# Reading an antibody interface on a copper chaperone

The surface this antibody covers is a stretch of strand with a helix beside it and a loop at either edge. It belongs to a copper chaperone from Xanthomonadales, possibly one domain of the full protein. Every structure and outcome here is a computational prediction, and none comes from an assay.

Target: MEYQIDLAGAKPDLGAAQQTLHAIDPAALMAVDFSGRQLRVATVLSAEDLRATLRRAGLEVRDSDLQRLPSTCCGGCGG

Starting antibody Fv: VH: DVQLQQSGAELVRPGASVKLSCKASGYTGFFLDIHWVKQTPVHGLEWIGAIDIDSGETAYSQKFKGKATKTADKSSSTAYMELRSLTSEDSAVYYCTILDDVYLSFAYWGQGTLVTVSS VL: DIVMTQSPKSMSMSVGERVTLSCKASENVGGYLSWYQQKPEQSPKLLIYGASYRHTGVPDRFTGSGSATDFTLTLSSVQAEDLADYYCGQGYDRPYTFGAGTKLELK

The predicted pose of the binder on its target:
Amino acid sequence: MEYQIDLAGAKPDLGAAQQTLHAIDPAALMAVDFSGRQLRVATVLSAEDLRATLRRAGLEVRDSDLQRLPSTCCGGCGG
Amino acid sequence: DVQLQQSGAELVRPGASVKLSCKASGYTGFFLDIHWVKQTPVHGLEWIGAIDIDSGETAYSQKFKGKATKTADKSSSTAYMELRSLTSEDSAVYYCTILDDVYLSFAYWGQGTLVTVSS
Amino acid sequence: DIVMTQSPKSMSMSVGERVTLSCKASENVGGYLSWYQQKPEQSPKLLIYGASYRHTGVPDRFTGSGSATDFTLTLSSVQAEDLADYYCGQGYDRPYTFGAGTKLELK
């Protein structure tokens, strides 16, 4: 699953967030975009679990700031 | 393997322009942002700016606005930087580099392009 | 602009000695601090990212530490191949900035 998160101008510790996420999903990918305002995440976690994981790392993500992006897959598309 | 291949050395006259290139290969991250760094003995390493290859969005250090212009060719994963109105102060080694998207560190560097401005 | 101040400017050392390099930022850069090694006629090479994580292939004699504004690179036992310039750089805010470097020379 792929997500986009609006950081709303915050400058969180993304290294700490990645360490926390990788403890649960070692294959996860995380990247901040060119503007520094959007965080892209690819993970097996649900949106609820991703938010909880990032909160433990000190990154508060409101439900309105998190968007699941479209994906191409068999049997799970549009999820 | 990530590689950044830069164009060859340039010997140019004052007042001319030069266009440097940087081709990225092997990069698999979400975003491909090419950054440029100038190096001289006097000033050390100086960040010039960056371009997002996909969107064409650019950022410039204030010092280099008006001196440097960045463009990109998305289909070839190539970034370009044009330096205009060259003076001896522009003589330097110019690196392209990729900033890691989490730790914000310059993890991959091109081999550098030497620009020499002489009469 | 965030100013990165490195010390010392240079040092001469013997093989096997412990070396400590300092980098101070004019503003809190959190953990967005990197260390780079540059050997003569080569591109910079990332040594340390996130203030303290070694990049792939970097020997464990290199240790990064510090946070916020005060950072240190320690070489526990200098080797002949460590002759280089060492730079710190911050990735916290644009424009990204580097220290002036420390030149490590062997006696």

Numbering runs sequentially along each chain. Antibody residues are marked VH or VL, and unmarked residues are the target's. Each variant is built on and compared with the template, the best design so far.

## 1. VH 101 and VL 94

In CDR-H3, VH D101 touches A31 and pairs backbones with V32; in CDR-L3, VL R94 hydrogen-bonds to the F34 backbone. What follows from D to T at VH position 101 and R to Y at VL position 94?

Predicted binding is essentially unchanged, so the template stays. Tyrosine finds no steady contact, but threonine hydrogen-bonds to the V32 backbone, perhaps compensating.

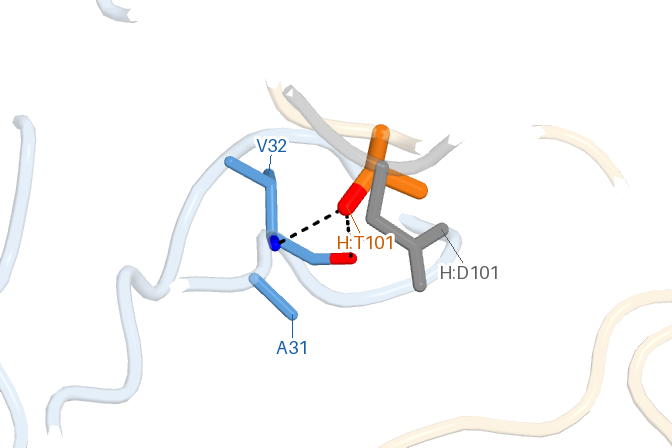
D to T at VH position 101 near A31 and V32, with the old side chain gray, the new orange and target residues blue. Here and below, any dashes link polar atoms that lie close in one sampled model; the text follows the consensus of the predictions, so the two can differ.

## 2. VH 31 and VL 31

VH F31 in CDR-H1 lies against A31, V32, D33 and R40, while VL G31 has no steady partner. How do F to Y at VH position 31 and G to S at VL position 31 fare?

Predicted affinity is higher, and this becomes the template. Tyrosine keeps the same neighbours, serine grazes D13, and VH F30 leaves E2. A hydroxyl may suit the charged D33 and R40, though either swap could be responsible.

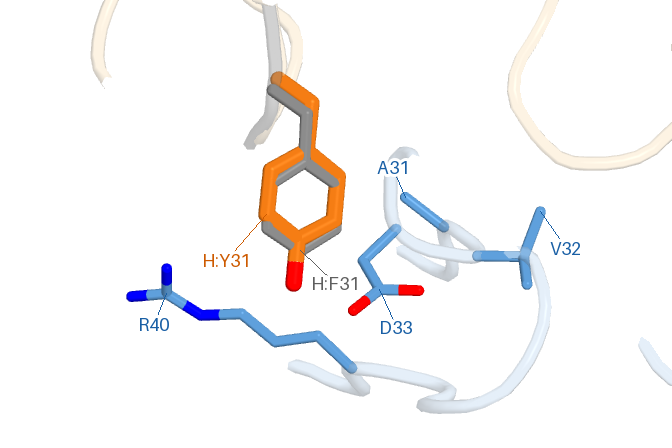
F to Y at VH position 31, with A31, V32, D33 and R40.

## 3. VH 30 and VL 53

VH F30 covers L29, M30, A31, R40 and A42, and VL Y53 in CDR-L2 rests on Q19. What about F to Q at VH position 30 with Y to H at VL position 53?

The variant ranks about level and is set aside. Glutamine keeps only A31 and R40, and histidine skims Q19, suggesting that neither original ring is essential here.

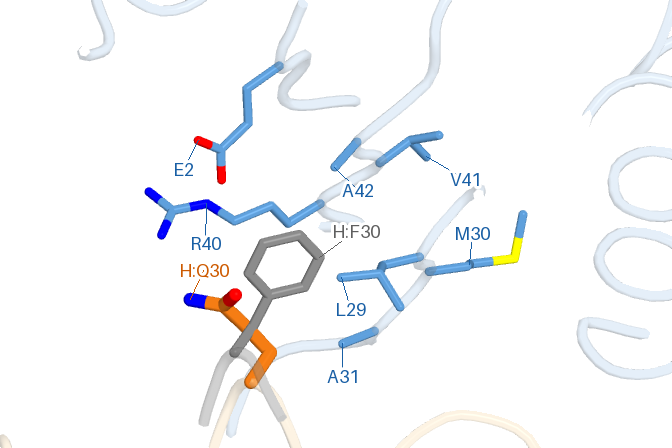
F to Q at VH position 30, with E2, L29 to A31 and R40 to A42.

## 4. VH 57 and VL 94

VH E57 in CDR-H2 meets F34, whose backbone bonds to VL R94. Suppose we swap E to I at VH position 57 and R to V at VL position 94?

Predicted binding is sharply reduced. Both new residues merely brush F34, VH D52 loses it, and hydrogen bonds to L14 and Q19 disappear. These branched side chains probably fit poorly around F34, despite being hydrophobic.

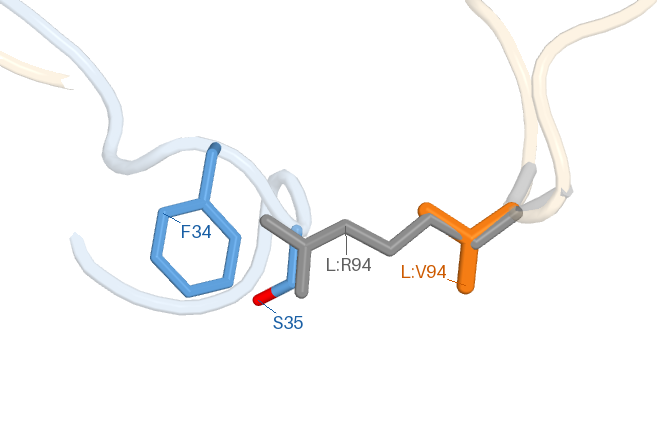
R to V at VL position 94 near F34 and S35, with the old binder laid onto the new pose.

## 5. VH 30 and VL 92

VH F30 spans the strand surface, and VL Y92 lies against K11 with a backbone hydrogen bond. Where do F to I at VH position 30 and Y to R at VL position 92 lead?

This variant ranks worse. Isoleucine keeps only A31 and R40, as glutamine did without penalty. Suspicion therefore falls on arginine, which preserves the K11 contacts but brings like charges together.

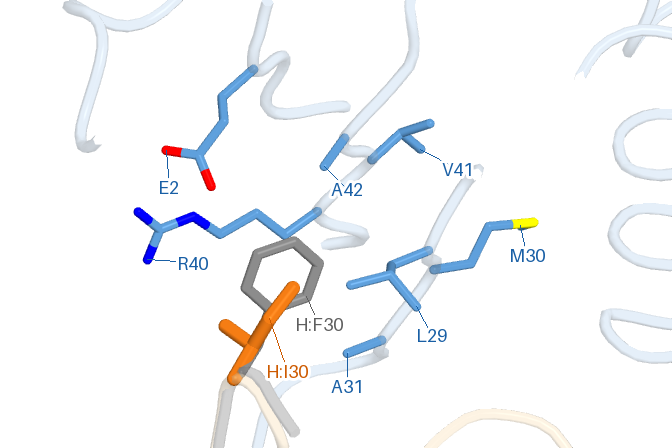
F to I at VH position 30, with E2, L29 to A31 and R40 to A42.

## 6. VH 30 and VH 33

Near VH F30 and its strand contacts, VH D33 touches F34. What do F to Y at VH position 30 and D to E at VH position 33 do?

Predicted affinity holds steady, as does the template. Glutamate still meets F34. Tyrosine hydrogen-bonds to E2 and R40 but gives up L29, M30 and A42, plausibly an even trade.

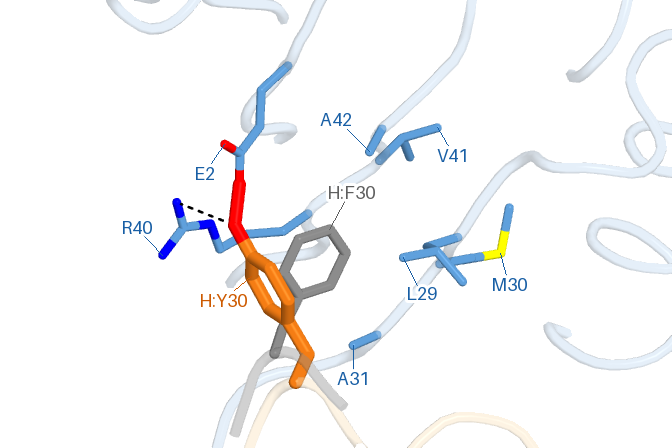
F to Y at VH position 30, with E2, L29 to A31 and R40 to A42.

## 7. VH 33 and VH 101

VH D33 borders F34, and VH D101 pairs with V32. How does the model take D to P at VH position 33 and D to N at VH position 101?

It finds the variant far less likely to bind. Asparagine preserves the backbone pairing, whereas proline scarcely reaches F34. Proline is the likelier cause, since it also constrains the backbone and removes an amide hydrogen.

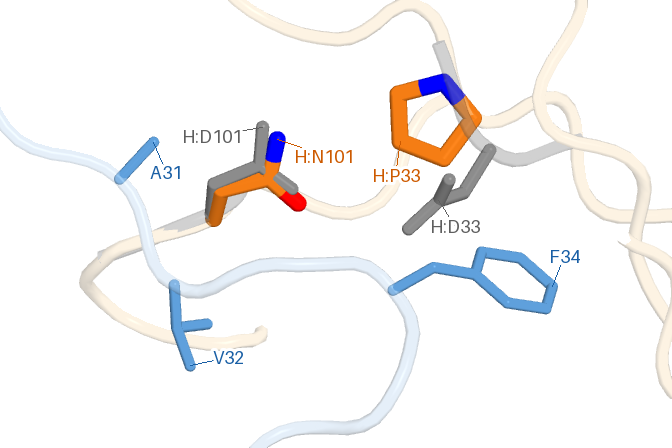
D to N at VH position 101 and D to P at VH position 33, with A31, V32 and F34.

## 8. VH 101 and VL 32

While VH D101 holds V32, VL Y32 in CDR-L1 hydrogen-bonds to the backbone of P12 and L14. What comes of D to M at VH position 101 and Y to M at VL position 32?

Predicted affinity is much lower. VH M101 touches V32 without bonding, and VL M32 only grazes K11 and P12. Losing hydrogen bonds at both sites probably explains the drop.

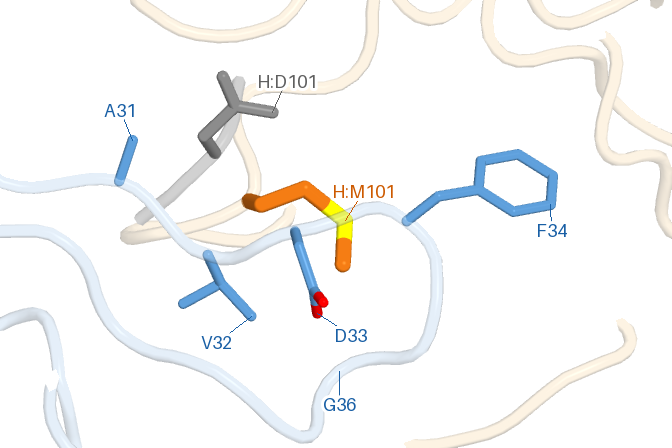
D to M at VH position 101, with A31 to F34 and G36.

## 9. VH 101 and VH 103

Along CDR-H3, VH D101 meets A31 and V32, and VH Y103 touches G15 and hydrogen-bonds to Q19. What happens with D to K at VH position 101 and Y to H at VH position 103?

Predicted binding is improved, giving a new template. Lysine retains the V32 pairing and adds a hydrogen bond to the D33 backbone. Histidine only skims G15 and Q18, but VL Y53 now bonds to Q19 and VL R94 leans on F34. Lysine's reach and charge may suit the acidic D33 region, though the swaps are not separated.

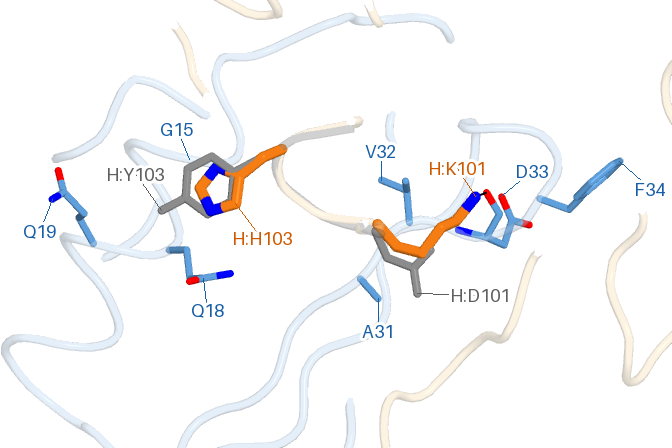
D to K at VH position 101 and Y to H at VH position 103, with G15, Q18, Q19 and A31 to F34.

## 10. VH 54 and VH 99

Neither VH D54 in CDR-H2 nor VH L99 in CDR-H3 steadily touches the target. What is the effect of D to G at VH position 54 and L to A at VH position 99?

The variant ranks worse. Neither replacement makes steady contact, yet VH K101 trades its bond to the D33 backbone for one to V32. The original residues may support the loops' shapes.

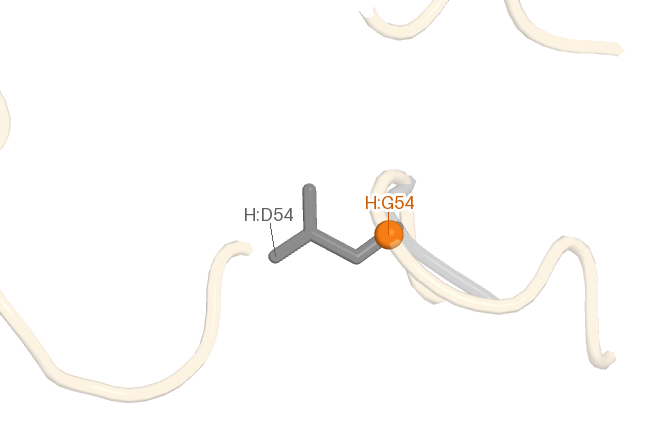
D to G at VH position 54, with no target residue close enough to draw.

## 11. VH 102 and VL 94

VH V102 nestles among L14, Q18 and M30, and VL R94 both touches and bonds to F34. How about V to M at VH position 102 and R to W at VL position 94?

Predicted binding is greatly reduced. Methionine exchanges L14 for A31, tryptophan meets F34 and S35 without hydrogen bonding, and VL Y32 loses its L14 bond. The added bulk may disturb the fit.

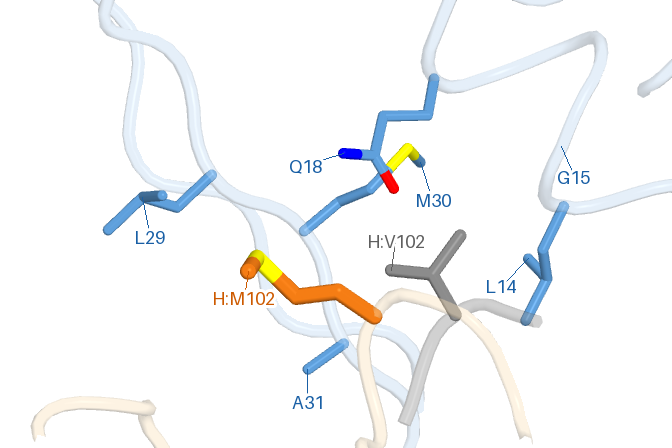
V to M at VH position 102, with L14, G15, Q18 and L29 to A31.

## 12. VH 57 and VL 92

VH E57 flanks F34, and VL Y92 flanks K11. What do we get from E to H at VH position 57 and Y to W at VL position 92?

The ranking hardly moves, and the template remains. Both replacements keep the old contacts, suggesting that these sites accept a different, flat side chain.

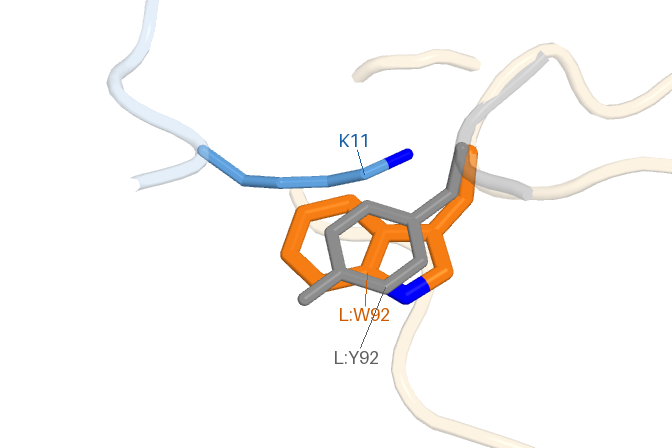
Y to W at VL position 92, with K11.

## 13. VH 101 and VL 94

VH K101 bonds to the backbone of V32 and D33, and VL R94 to that of F34. How do K to T at VH position 101 and R to Y at VL position 94 compare?

Predicted affinity is far lower. Threonine holds only V32, tyrosine brushes F34, and bonds to L14 and Q19 vanish. This same pair is neutral in variant 1, so the present template apparently has more to lose.

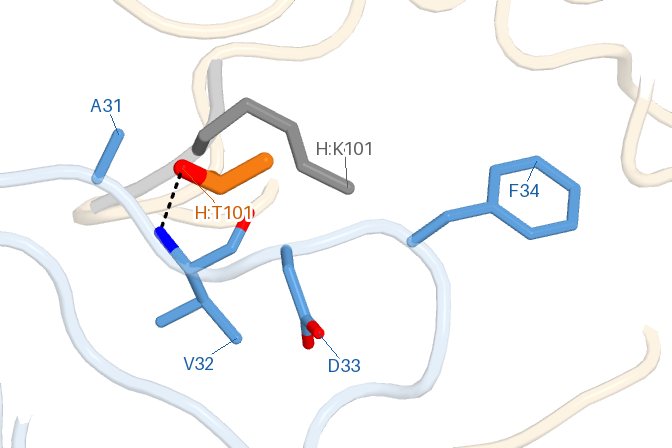
K to T at VH position 101, with A31 to F34.

## 14. VH 51 and VL 32

VH I51 just grazes F34, while VL Y32 bonds to the P12 and L14 backbone. What results from I to M at VH position 51 and Y to F at VL position 32?

By the model, the variant is less likely to bind. Methionine still grazes F34. Phenylalanine rests on K11 without either hydrogen bond, and VL Y53 loses its Q19 bond. The missing hydroxyl is the likely cause.

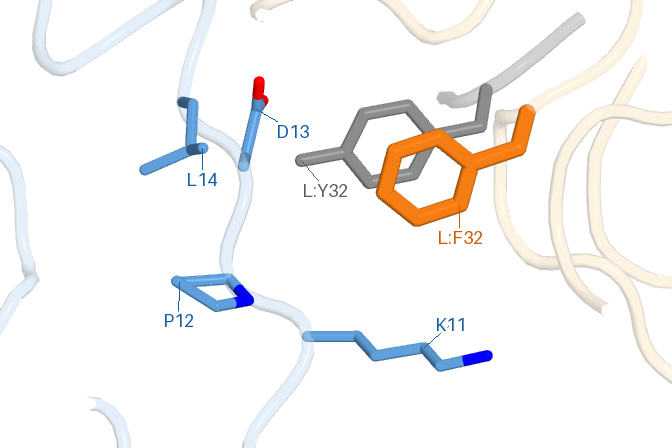
Y to F at VL position 32, with K11 to L14.

## 15. VH 31 and VH 52

VH Y31 covers A31 to D33 and R40, and VH D52 adjoins F34. What about Y to L at VH position 31 with D to Y at VH position 52?

It ranks far worse. Leucine loses V32. Tyrosine touches F34, but VL R94 stops leaning on that residue and VH K101 loses its D33 bond. Crowding near F34, the lost ring at VH 31, or both may be responsible.

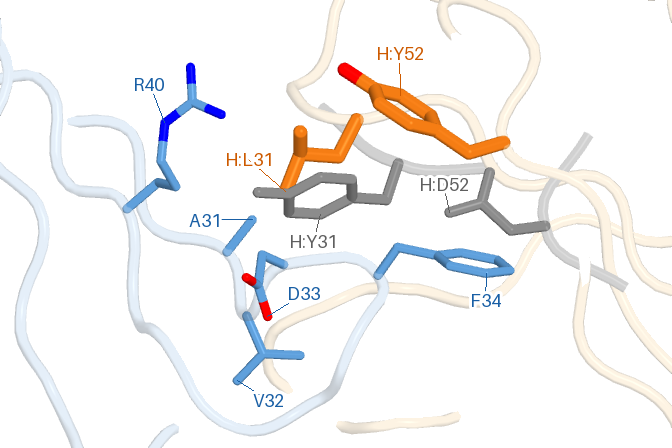
Y to L at VH position 31 and D to Y at VH position 52, with A31 to F34 and R40.

## What the predictions favor

Variant 9 is the best design overall, ranking far better than the start with a confidently modelled interface. It carries VH Y31, K101 and H103, and VL S31.

Final design: VH: DVQLQQSGAELVRPGASVKLSCKASGYTGFYLDIHWVKQTPVHGLEWIGAIDIDSGETAYSQKFKGKATKTADKSSSTAYMELRSLTSEDSAVYYCTILDKVHLSFAYWGQGTLVTVSS VL: DIVMTQSPKSMSMSVGERVTLSCKASENVGSYLSWYQQKPEQSPKLLIYGASYRHTGVPDRFTGSGSATDFTLTLSSVQAEDLADYYCGQGYDRPYTFGAGTKLELK

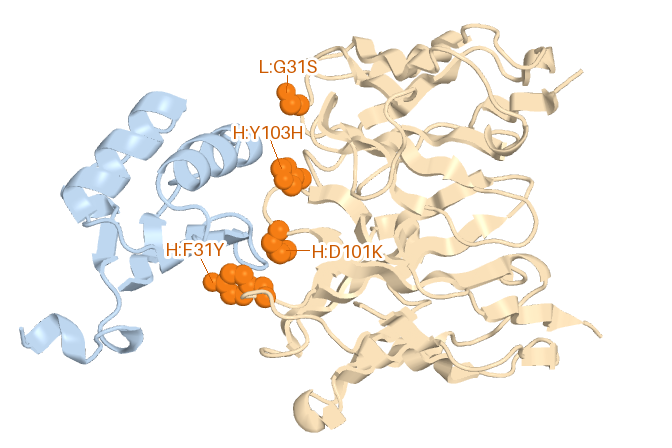
The whole final complex, with the target pale blue, the binder pale orange and side chains that differ from the start as orange spheres.

The predictions favor hydrogen bonds to the target's exposed backbone: VH K101 to V32 and D33, VL R94 to F34, and the VL Y32 hydroxyl to P12 and L14. They also favor aromatic rings at VH 31 and VL 92, a compact valine at VH 102, and acidic residues at VH 33 and 52 beside F34. VH 30 is more forgiving, and VH 57 accepts histidine.

They lean against proline or branched hydrophobic replacements around F34, extra bulk at VH 52 or 102, positive charge beside K11, and trimming residues that may support the loops. Because all swaps come in pairs, these preferences for single positions remain inferences.